Side-chain substitutions in a nanobody directed at a TfoX/Sxy family protein

The site on the TfoX/Sxy family protein from a Xanthomonadales bacterium posed a problem of mixed charge. Acidic and basic side chains shared a largely helical surface with small nonpolar patches, so a binder had to compensate for the water it displaced from charged groups without bringing like charges together. All structures and binding effects described here were computed from modelled interfaces rather than measured.

Target sequence: MTASEKIRNVGPRSAAWLRQVGVRNTEELKAMGSVEVFRRIVKAGFKPSLNLLYAMAGAEDDCHWTALDEDRKAALILAAEQINTEAKVRRKAHALGRDPDEMVAQHREALAQAAAEATGD

Starting nanobody (VHH), numbered sequentially along the chain: QVQLVESGGGLVRTGGSLRLSCAASGSTLKLLVIKWYRQAPGLQREWIATIRFNGRVSYASSVEGRFTGSRENEETVYLYLNNLEPEDTAVYYCEVRDELTGESYWGQGTQVTVSS

Folding the sequences together gives this model.
Amino acid sequence: MTASEKIRNVGPRSAAWLRQVGVRNTEELKAMGSVEVFRRIVKAGFKPSLNLLYAMAGAEDDCHWTALDEDRKAALILAAEQINTEAKVRRKAHALGRDPDEMVAQHREALAQAAAEATGD
Amino acid sequence: QVQLVESGGGLVRTGGSLRLSCAASGSTLKLLVIKWYRQAPGLQREWIATIRFNGRVSYASSVEGRFTGSRENEETVYLYLNNLEPEDTAVYYCEVRDELTGESYWGQGTQVTVSS
Repeated sequence: MTASEKIRNVGPRSAAWLRQVGVRNTEELKAMGSVEVFRRIVKAGFKPSLNLLYAMAGAEDDCHWTALDEDRKAALILAAEQINTEAKVRRKAHALGRDPDEMVAQHREALAQAAAEATGD
Repeated sequence: QVQLVESGGGLVRTGGSLRLSCAASGSTLKLLVIKWYRQAPGLQREWIATIRFNGRVSYASSVEGRFTGSRENEETVYLYLNNLEPEDTAVYYCEVRDELTGESYWGQGTQVTVSS
């Protein structure tokens, strides 16, 4: 679909960000998924709010964002925190002249190791 | 490293039904989201359904009402294809995506052929 259509819960400024990452309507949002859209917006240098992530998830689930269940919201919060943290790691890598993808991979590895130790493995 | 195996494809007449399955194996990925795609000859790969860990399913408009997805457990999902038409002929793929990292893994696909 080439024409832009209003996406439930999403205002004009946010819609412009969605268009920049290839999302012009609800079908394209569903195909990509709210978390991936959020990730791409952050990687493009914008600073989307958690409210935008909730809005997109509501549109993806064909509901108002206030109808998202608690498990869905909890997963979105964790994803947003990870995405924002990785954006900080990428900015630090750039400032240090290091490979940002390598630093993100190292960050992910450290988190995985910490999680394994917490479970007693 | 996640390995994905799609199965359940085959030859079916118009109006028929098939059940596709996607089985994931491996110890390094929490299966939060499994997505189904299809690709007909000469066309781009088309997203058709997303199955979340909690069992919620989103569908492309082209298949909504005819296809039903379900999660059976942490490693296996199904896609039920009903009222099949020749236009549904394609290789069907599943993708496992870790939403926290954006990493994804793909299967090799299973062929669905719908005869008139």

In the starting model, the binder's CDR2 faced target Glu60, Asp61 and Arg72, while CDR3 reached from target Val35, Glu36 and Arg39 to Leu78, Gln82 and Arg108. CDR1 and the framework met the target around Glu27, Lys30 and Ala31. All substitutions were made in the binder, and each variant was built on and compared with the current lead, initially this starting design.

Ser58→Asn + Asp98→Arg gave a large predicted loss. In CDR2, Ser58 had only grazed target Glu60, whereas Asn58 hydrogen-bonded to its backbone. Position 98 in CDR3 had no stable target contact with either charge. The contacts did not explain the loss.

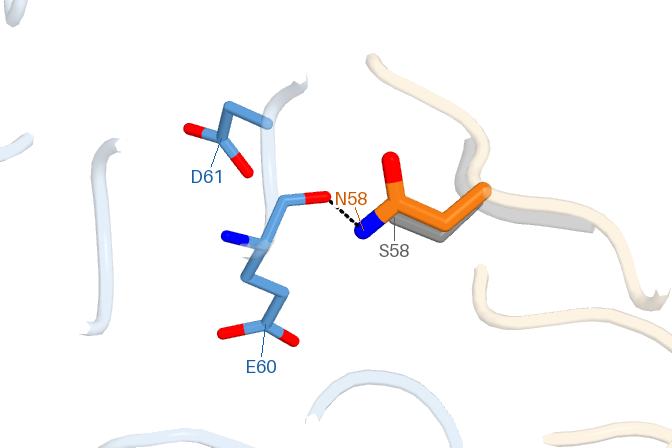
Ser58→Asn beside target Glu60 and Asp61, with the old side chain in gray, the new one in orange and target residues in blue. Here and below, any dashes link polar atoms that lie close in one sampled model; the discussion ignores those that don't recur across predictions.

With Arg52→Asn + Glu99→Trp + Leu100→Lys, the modelled interaction became much weaker. Arg52 in CDR2 had formed a salt bridge with target Glu60 and packed against the like-charged Arg72. In CDR3, Glu99 had rested on target Val35 and Leu100 on Leu78 and Gln82, both using their backbones to hydrogen-bond to Arg39. The variant adopted another pose, with Asn52 bonded to the backbone of target Lys43, Trp99 against Met32, Glu36 and Arg40, and Lys100 without a steady partner.

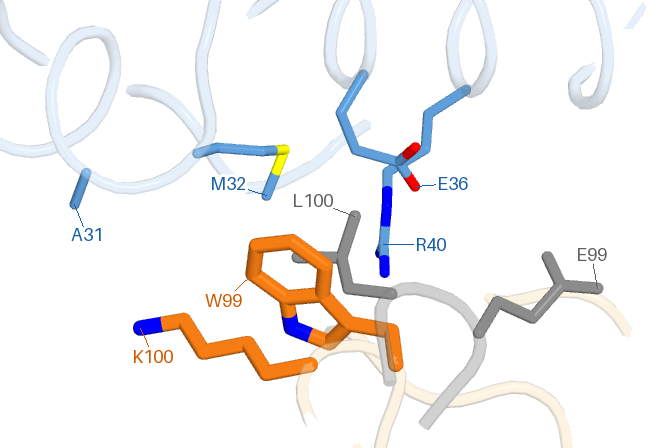
Glu99→Trp + Leu100→Lys near target Ala31, Met32, Glu36 and Arg40, with the old binder superposed on the new pose.

Arg52→Lys + Glu99→Trp + Leu100→Ala came out far behind in the prediction, and no reliable pose emerged. Lysine preserved the charge that had paired with target Glu60, but alanine offered little to pack against Leu78, and tryptophan may have been too bulky beside Val35.

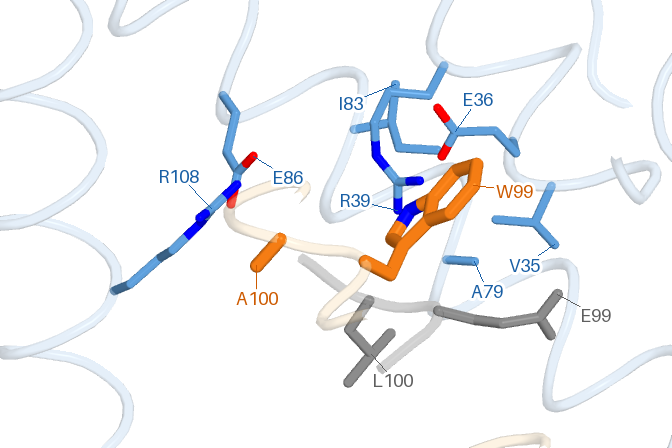
Glu99→Trp + Leu100→Ala overlaid on the earlier pose, near target Val35, Glu36, Arg39 and Arg108.

Lys35→Arg + Glu99→Ser was less likely to bind, by the model. Lys35 in CDR1 had donated a hydrogen bond to the backbone of target Ala31. In a different pose, Arg35 formed salt bridges with target Glu60 and Asp61 but lay near the positive Arg72, to which Ser99 hydrogen-bonded in place of the old contacts with Val35 and Arg39. The new ion pairs apparently did not compensate for the rearrangement.

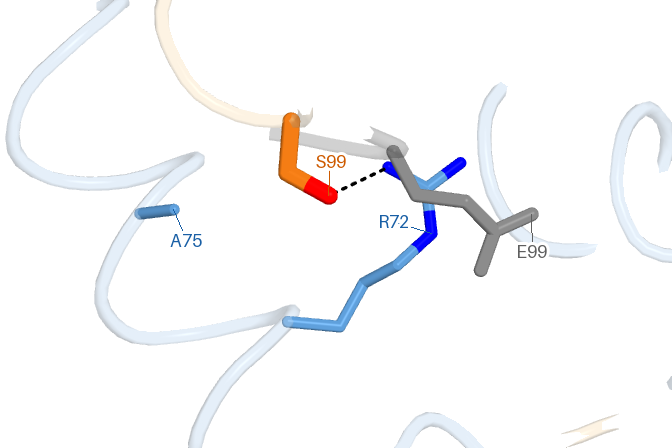
Glu99→Ser near target Arg72 and Ala75, with the old binder superposed on the new pose.

A large predicted loss followed Arg97→Leu + Gly102→Val in CDR3, and the binder's placement became uncertain. Leucine could not reproduce the salt bridge from Arg97 to target Glu36. Gly102 had scarcely touched target Arg39, but glycine permits backbone angles that valine disfavors, so the loop's shape may also have suffered.

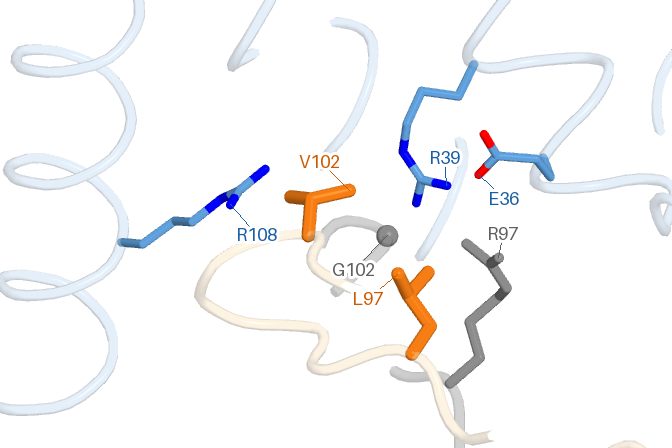
Gly102→Val + Arg97→Leu overlaid on the earlier pose, beside target Glu36, Arg39 and Arg108.

Thr50→Asp + Arg56→Asn, both in CDR2, weakened the modelled interaction greatly and left no dependable pose. Arg56 had engaged target Asp61 through packing, a salt bridge and a hydrogen bond to its backbone, while Thr50 had only brushed target Lys30. Together the substitutions made the loop more negative, plausibly a poor match for that acidic patch.

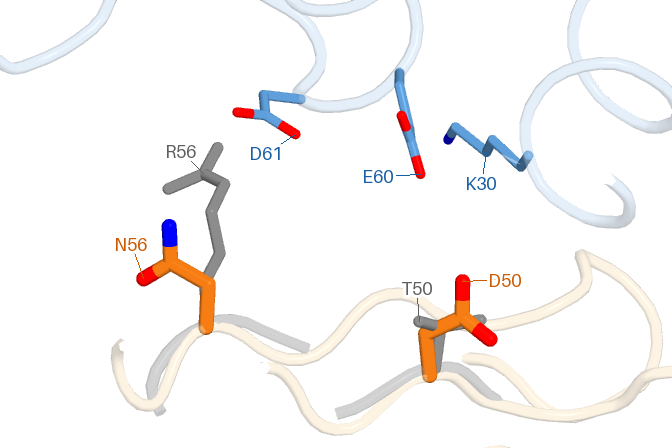
Arg56→Asn + Thr50→Asp overlaid on the earlier pose, near target Lys30, Glu60 and Asp61.

The variant Arg56→Leu + Leu100→Met + Gly102→Pro was much less likely to bind, by the model, which could not place it with confidence. Leucine offered target Asp61 neither a charge nor a side-chain donor. Methionine kept a nonpolar group for target Leu78, but proline would have restricted the CDR3 backbone nearby.

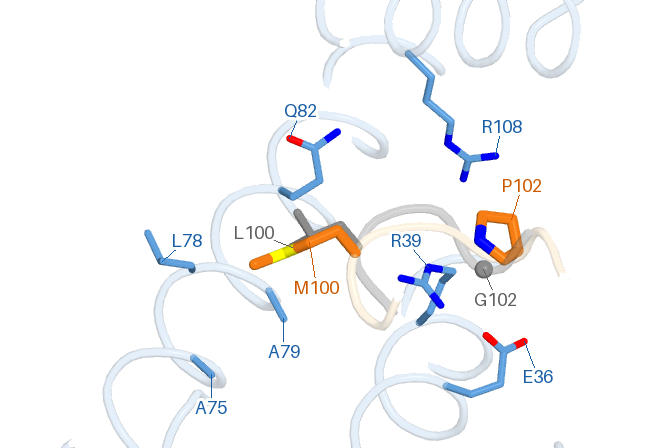
Leu100→Met + Gly102→Pro with target residues including Arg39, Leu78, Gln82 and Arg108.

Lys35→Gln + Arg52→Thr + Arg56→Ser also fell far behind in the prediction, without a credible pose. It removed the positive groups that had met the target at the Ala31 backbone, Glu60 and Asp61. The shorter, neutral replacements may have lacked the reach to maintain those contacts.

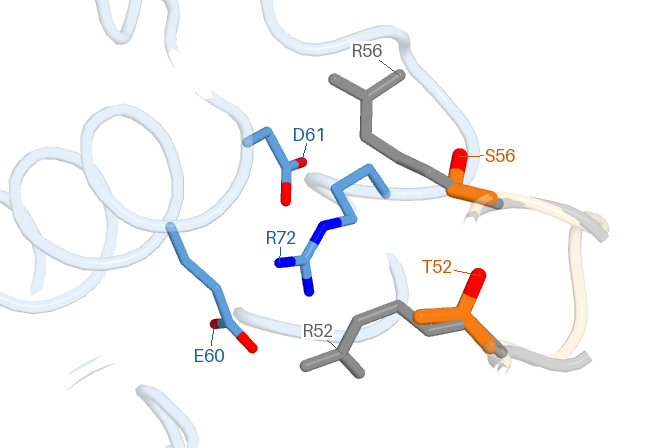
Arg52→Thr + Arg56→Ser overlaid on the earlier pose, facing target Glu60, Asp61 and Arg72.

For Arg56→Thr + Ser58→Asp, the predicted loss was large and the pose unresolved. Threonine gave up the ion pair with target Asp61, and aspartate put a carboxylate where serine had lain close to target Glu60. Repulsion from the acidic patch was a reasonable, though untested, explanation.

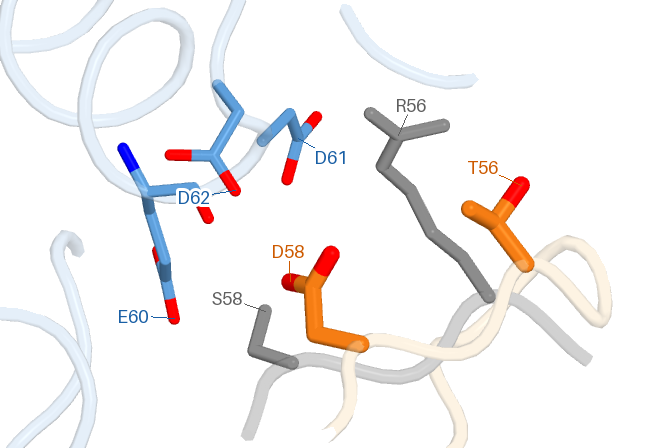
Arg56→Thr + Ser58→Asp beside target Glu60, Asp61 and Asp62.

Lys35→Val + Tyr59→Asp + Thr101→Gln made the modelled interaction weaker. Val35 lost the bond to target Ala31, and Asp59 in CDR2 lost tyrosine's marginal contact with target Lys30. In CDR3, Gln101 kept its backbone bond to target Arg108 and added a hydrogen bond to Gln82, but gave up threonine's packing on Arg108. Binder Trp47, Asn54 and Ser58 gained contacts with target Glu27, Asp69 and Glu60, respectively, while the salt bridge from binder Arg97 to target Glu36 disappeared.

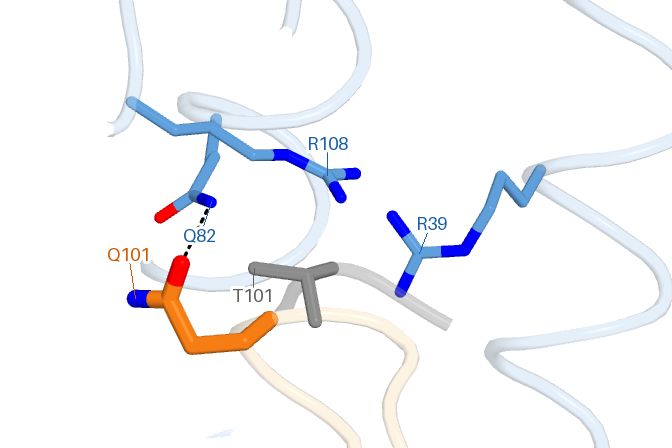
Thr101→Gln with target Arg39, Gln82 and Arg108.

Arg52→Tyr + Gly102→Ile came out far behind in the prediction and yielded no trustworthy pose. A rigid ring replaced the flexible side chain between target Glu60 and Arg72, and a branched residue again replaced the CDR3 glycine. Either could have disturbed the fit.

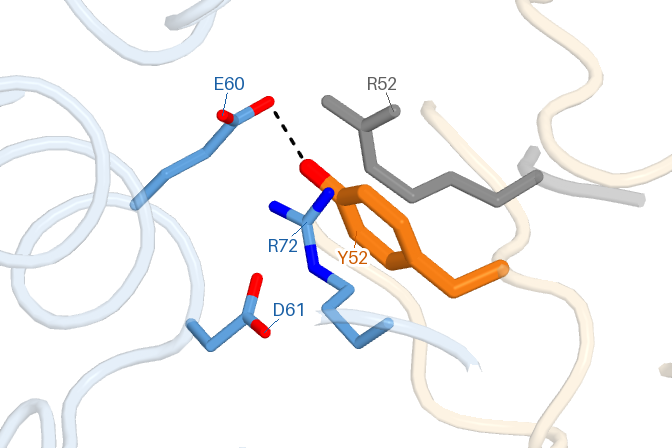
Arg52→Tyr near target Glu60, Asp61 and Arg72.

With Lys35→Asp + Gly102→Lys + Glu103→Lys, binding became far less likely in the model, and no pose was well supported. Aspartate could not donate the hydrogen bond to target Ala31. Glu103 in CDR3 had formed a salt bridge with target Arg108, and the added lysines would have brought positive charge toward that residue and Arg39.

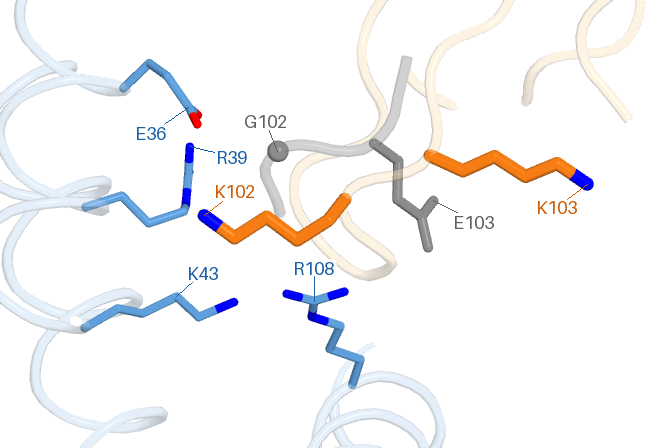
Gly102→Lys + Glu103→Lys overlaid on the earlier pose, near target Glu36, Arg39, Lys43 and Arg108.

Tyr59→Phe + Glu99→Phe + Leu100→Trp produced a large predicted loss, with the docking left uncertain. Position 59, at the margin near target Lys30, lost only a hydroxyl. The larger change put aromatic rings where the CDR3 backbone had bonded to target Arg39, possibly crowding the loop against Val35 and Leu78.

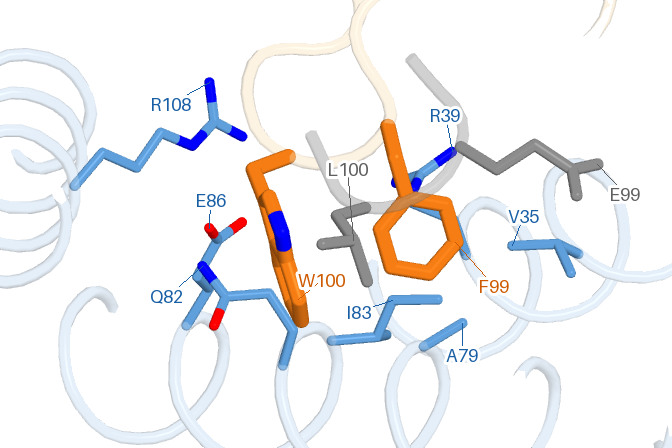
Leu100→Trp + Glu99→Phe overlaid on the earlier pose, among target residues including Val35, Arg39 and Gln82.

The modelled interaction was much weaker for Thr50→Tyr + Thr101→Asp + Gly102→Trp, which found no convincing pose. Bulky rings replaced small residues that had lightly touched target Lys30 and Arg39. Aspartate might have paired with target Arg108, on which Thr101 had packed, but no benefit was evident in this combination.

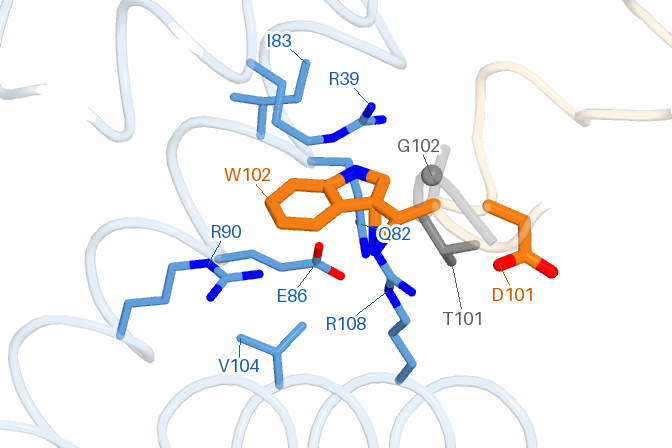
Gly102→Trp + Thr101→Asp with target residues including Arg39, Gln82, Glu86 and Arg108.

Arg52→Thr + Arg56→Lys + Leu100→Tyr resulted in a large predicted loss. Thr52 lost the salt bridge to target Glu60 and hardly reached Arg72. Lys56 kept the packing and backbone bond at target Asp61, though not the salt bridge. Tyr100 packed on target Leu78 and Gln82 and hydrogen-bonded to the latter, but the backbone bond to Arg39 was gone. New contacts from binder Ser58 to target Lys30 and Glu60 evidently did not offset these changes.

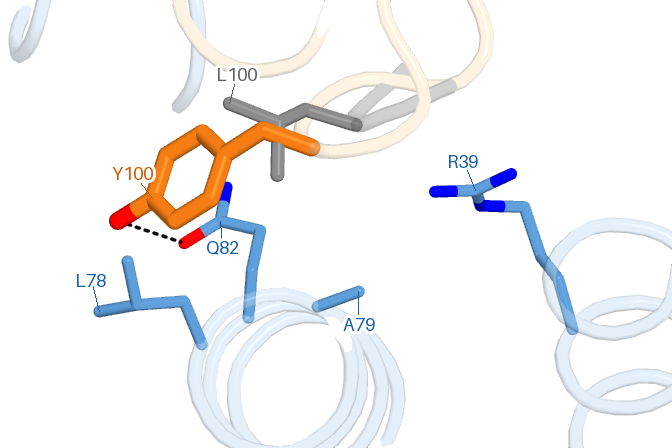
Leu100→Tyr beside target Arg39, Leu78, Ala79 and Gln82.

Arg52→Leu + Arg56→Lys + Arg97→Tyr gave a predicted gain. Leu52 kept the packing on target Arg72 without placing a positive charge beside it, and Lys56 still packed on target Asp61. Tyr97 lay against target Glu36 and hydrogen-bonded to both Glu36 and Arg39, consistent with a hydroxyl that can donate and accept. Binder Trp47 gained packing on target Glu27, Phe53 on Asp71, and Ser58 bonded to the Glu60 backbone. The salt bridges of all the replaced arginines were thus dispensable in this combination, although no substitution could be credited alone. This variant became the current lead.

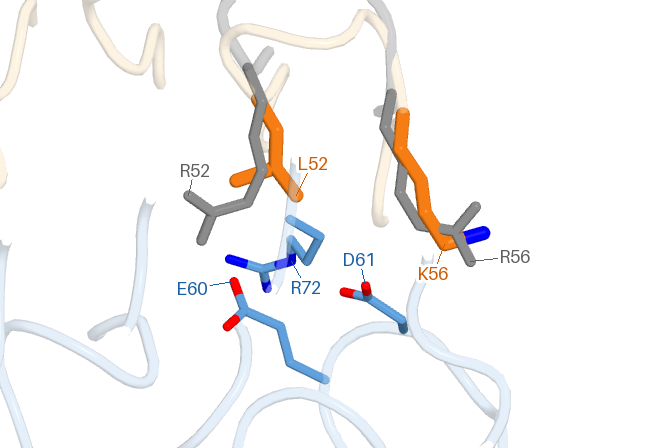
Arg52→Leu + Arg56→Lys facing target Glu60, Asp61 and Arg72.

Against this new lead, Thr50→Gln + Thr101→Glu was far less likely to bind, by the model, and had no reliable pose. Longer polar side chains replaced the threonines beside target Lys30 and Arg108. As with aspartate earlier, an acid at position 101 brought no visible benefit despite the neighboring target arginine.

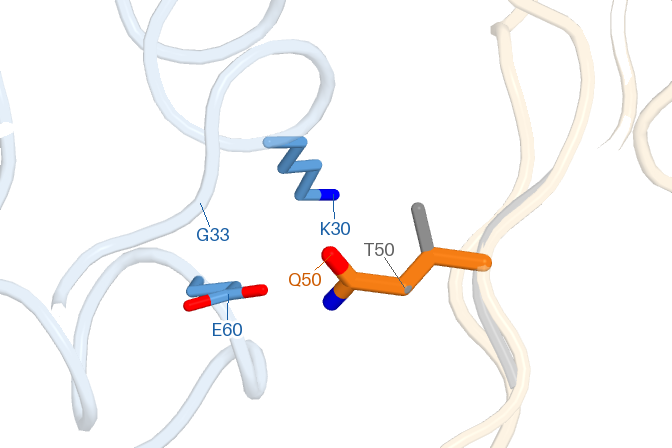
Thr50→Gln overlaid on the earlier pose, near target Lys30, Gly33 and Glu60.

Phe53→Tyr + Tyr59→Asn + Gly102→Leu weakened the modelled interaction sharply. The pose shifted, moving the CDR2 ring at position 53 from target Asp71 and Ala75 to Asp69 and Arg72. Asn59 grazed target Glu27, and Leu102 packed on target Gln82 and Ile83, away from the glycine's former neighbors Glu36 and Arg39. Binder Ser58 and Tyr97 gained packing on target Lys30 and Val35 but lost hydrogen bonds to Glu60 and Glu36, and Leu52 left target Arg72. The new packing seemed to come at the expense of the established fit.

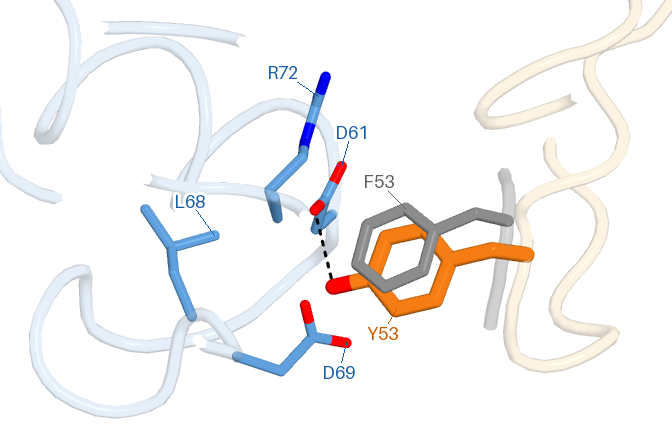
Phe53→Tyr near target Asp61, Leu68, Asp69 and Arg72, with the old binder superposed on the new pose.

Ile34→Val + Asp98→Arg came out ahead in the prediction and became the current lead. Neither position, in CDR1 and CDR3 respectively, contacted the target steadily before or after, so any effect was presumably indirect. Binder Asn54 gained a hydrogen bond to target Asp69, Ser58 packed on Lys30 and Tyr97 on Val35, while binder Glu103 lost its salt bridge to target Arg108. Asp98→Arg had earlier accompanied a large loss, suggesting that its partner Ser58→Asn or the different background had mattered there.

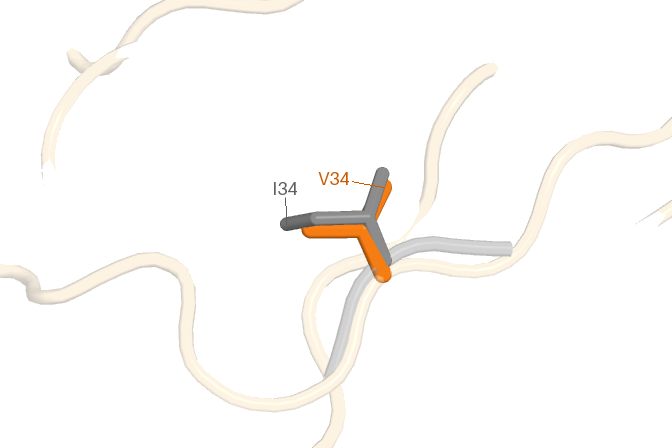
Ile34→Val, with no target residue close enough to be drawn.

That variant was the best overall, carrying Ile34→Val + Arg52→Leu + Arg56→Lys + Arg97→Tyr + Asp98→Arg. It came out far ahead of the starting design in the prediction, with a confidently modelled interface.

Final sequence: QVQLVESGGGLVRTGGSLRLSCAASGSTLKLLVVKWYRQAPGLQREWIATILFNGKVSYASSVEGRFTGSRENEETVYLYLNNLEPEDTAVYYCEVYRELTGESYWGQGTQVTVSS

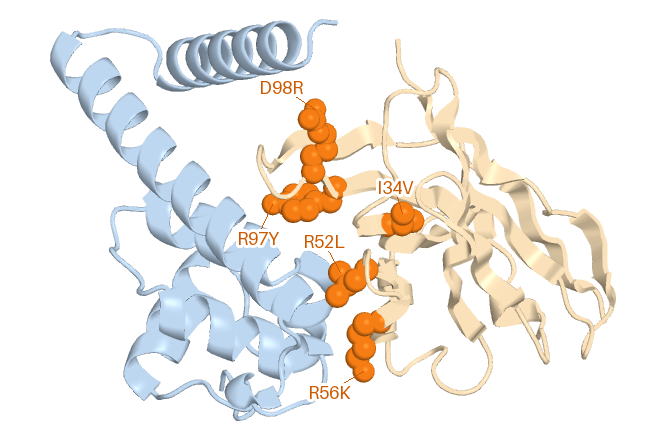
The final complex, with the target in pale blue, the binder in pale orange and side chains that differ from the start as orange spheres.

The predictions favored close packing and hydrogen bonding over an accumulation of salt bridges, although all substitutions were tested in groups and individual preferences remained inferences. In CDR2, they favored nonpolar Leu52 and Phe53 against target Arg72, with the ring also covering Asp71 and Ala75. They also favored a long, basic residue at 56 for target Asp61, and small polar Asn54 and Ser58 for target Asp69 and the Glu60 backbone. Binder Lys35 supplied a donor to the backbone of target Ala31 and Met32, while framework Trp47 packed on target Glu27, Lys30 and Ala31, and Ser61 bonded to Glu27.

In CDR3, the preferred arrangement had an aromatic hydroxyl side chain, Tyr97, spanning target Val35, Glu36 and Arg39. Glu99, Leu100 and Thr101 packed on target Val35, Leu78 and Arg108, respectively, while their backbones hydrogen-bonded to Arg39 and Arg108. The predictions disfavored combinations that replaced binder Lys35 or Gly102, enlarged Thr50, put aromatic rings at 99 or 100, neutralized position 56, or added acidic side chains to CDR2.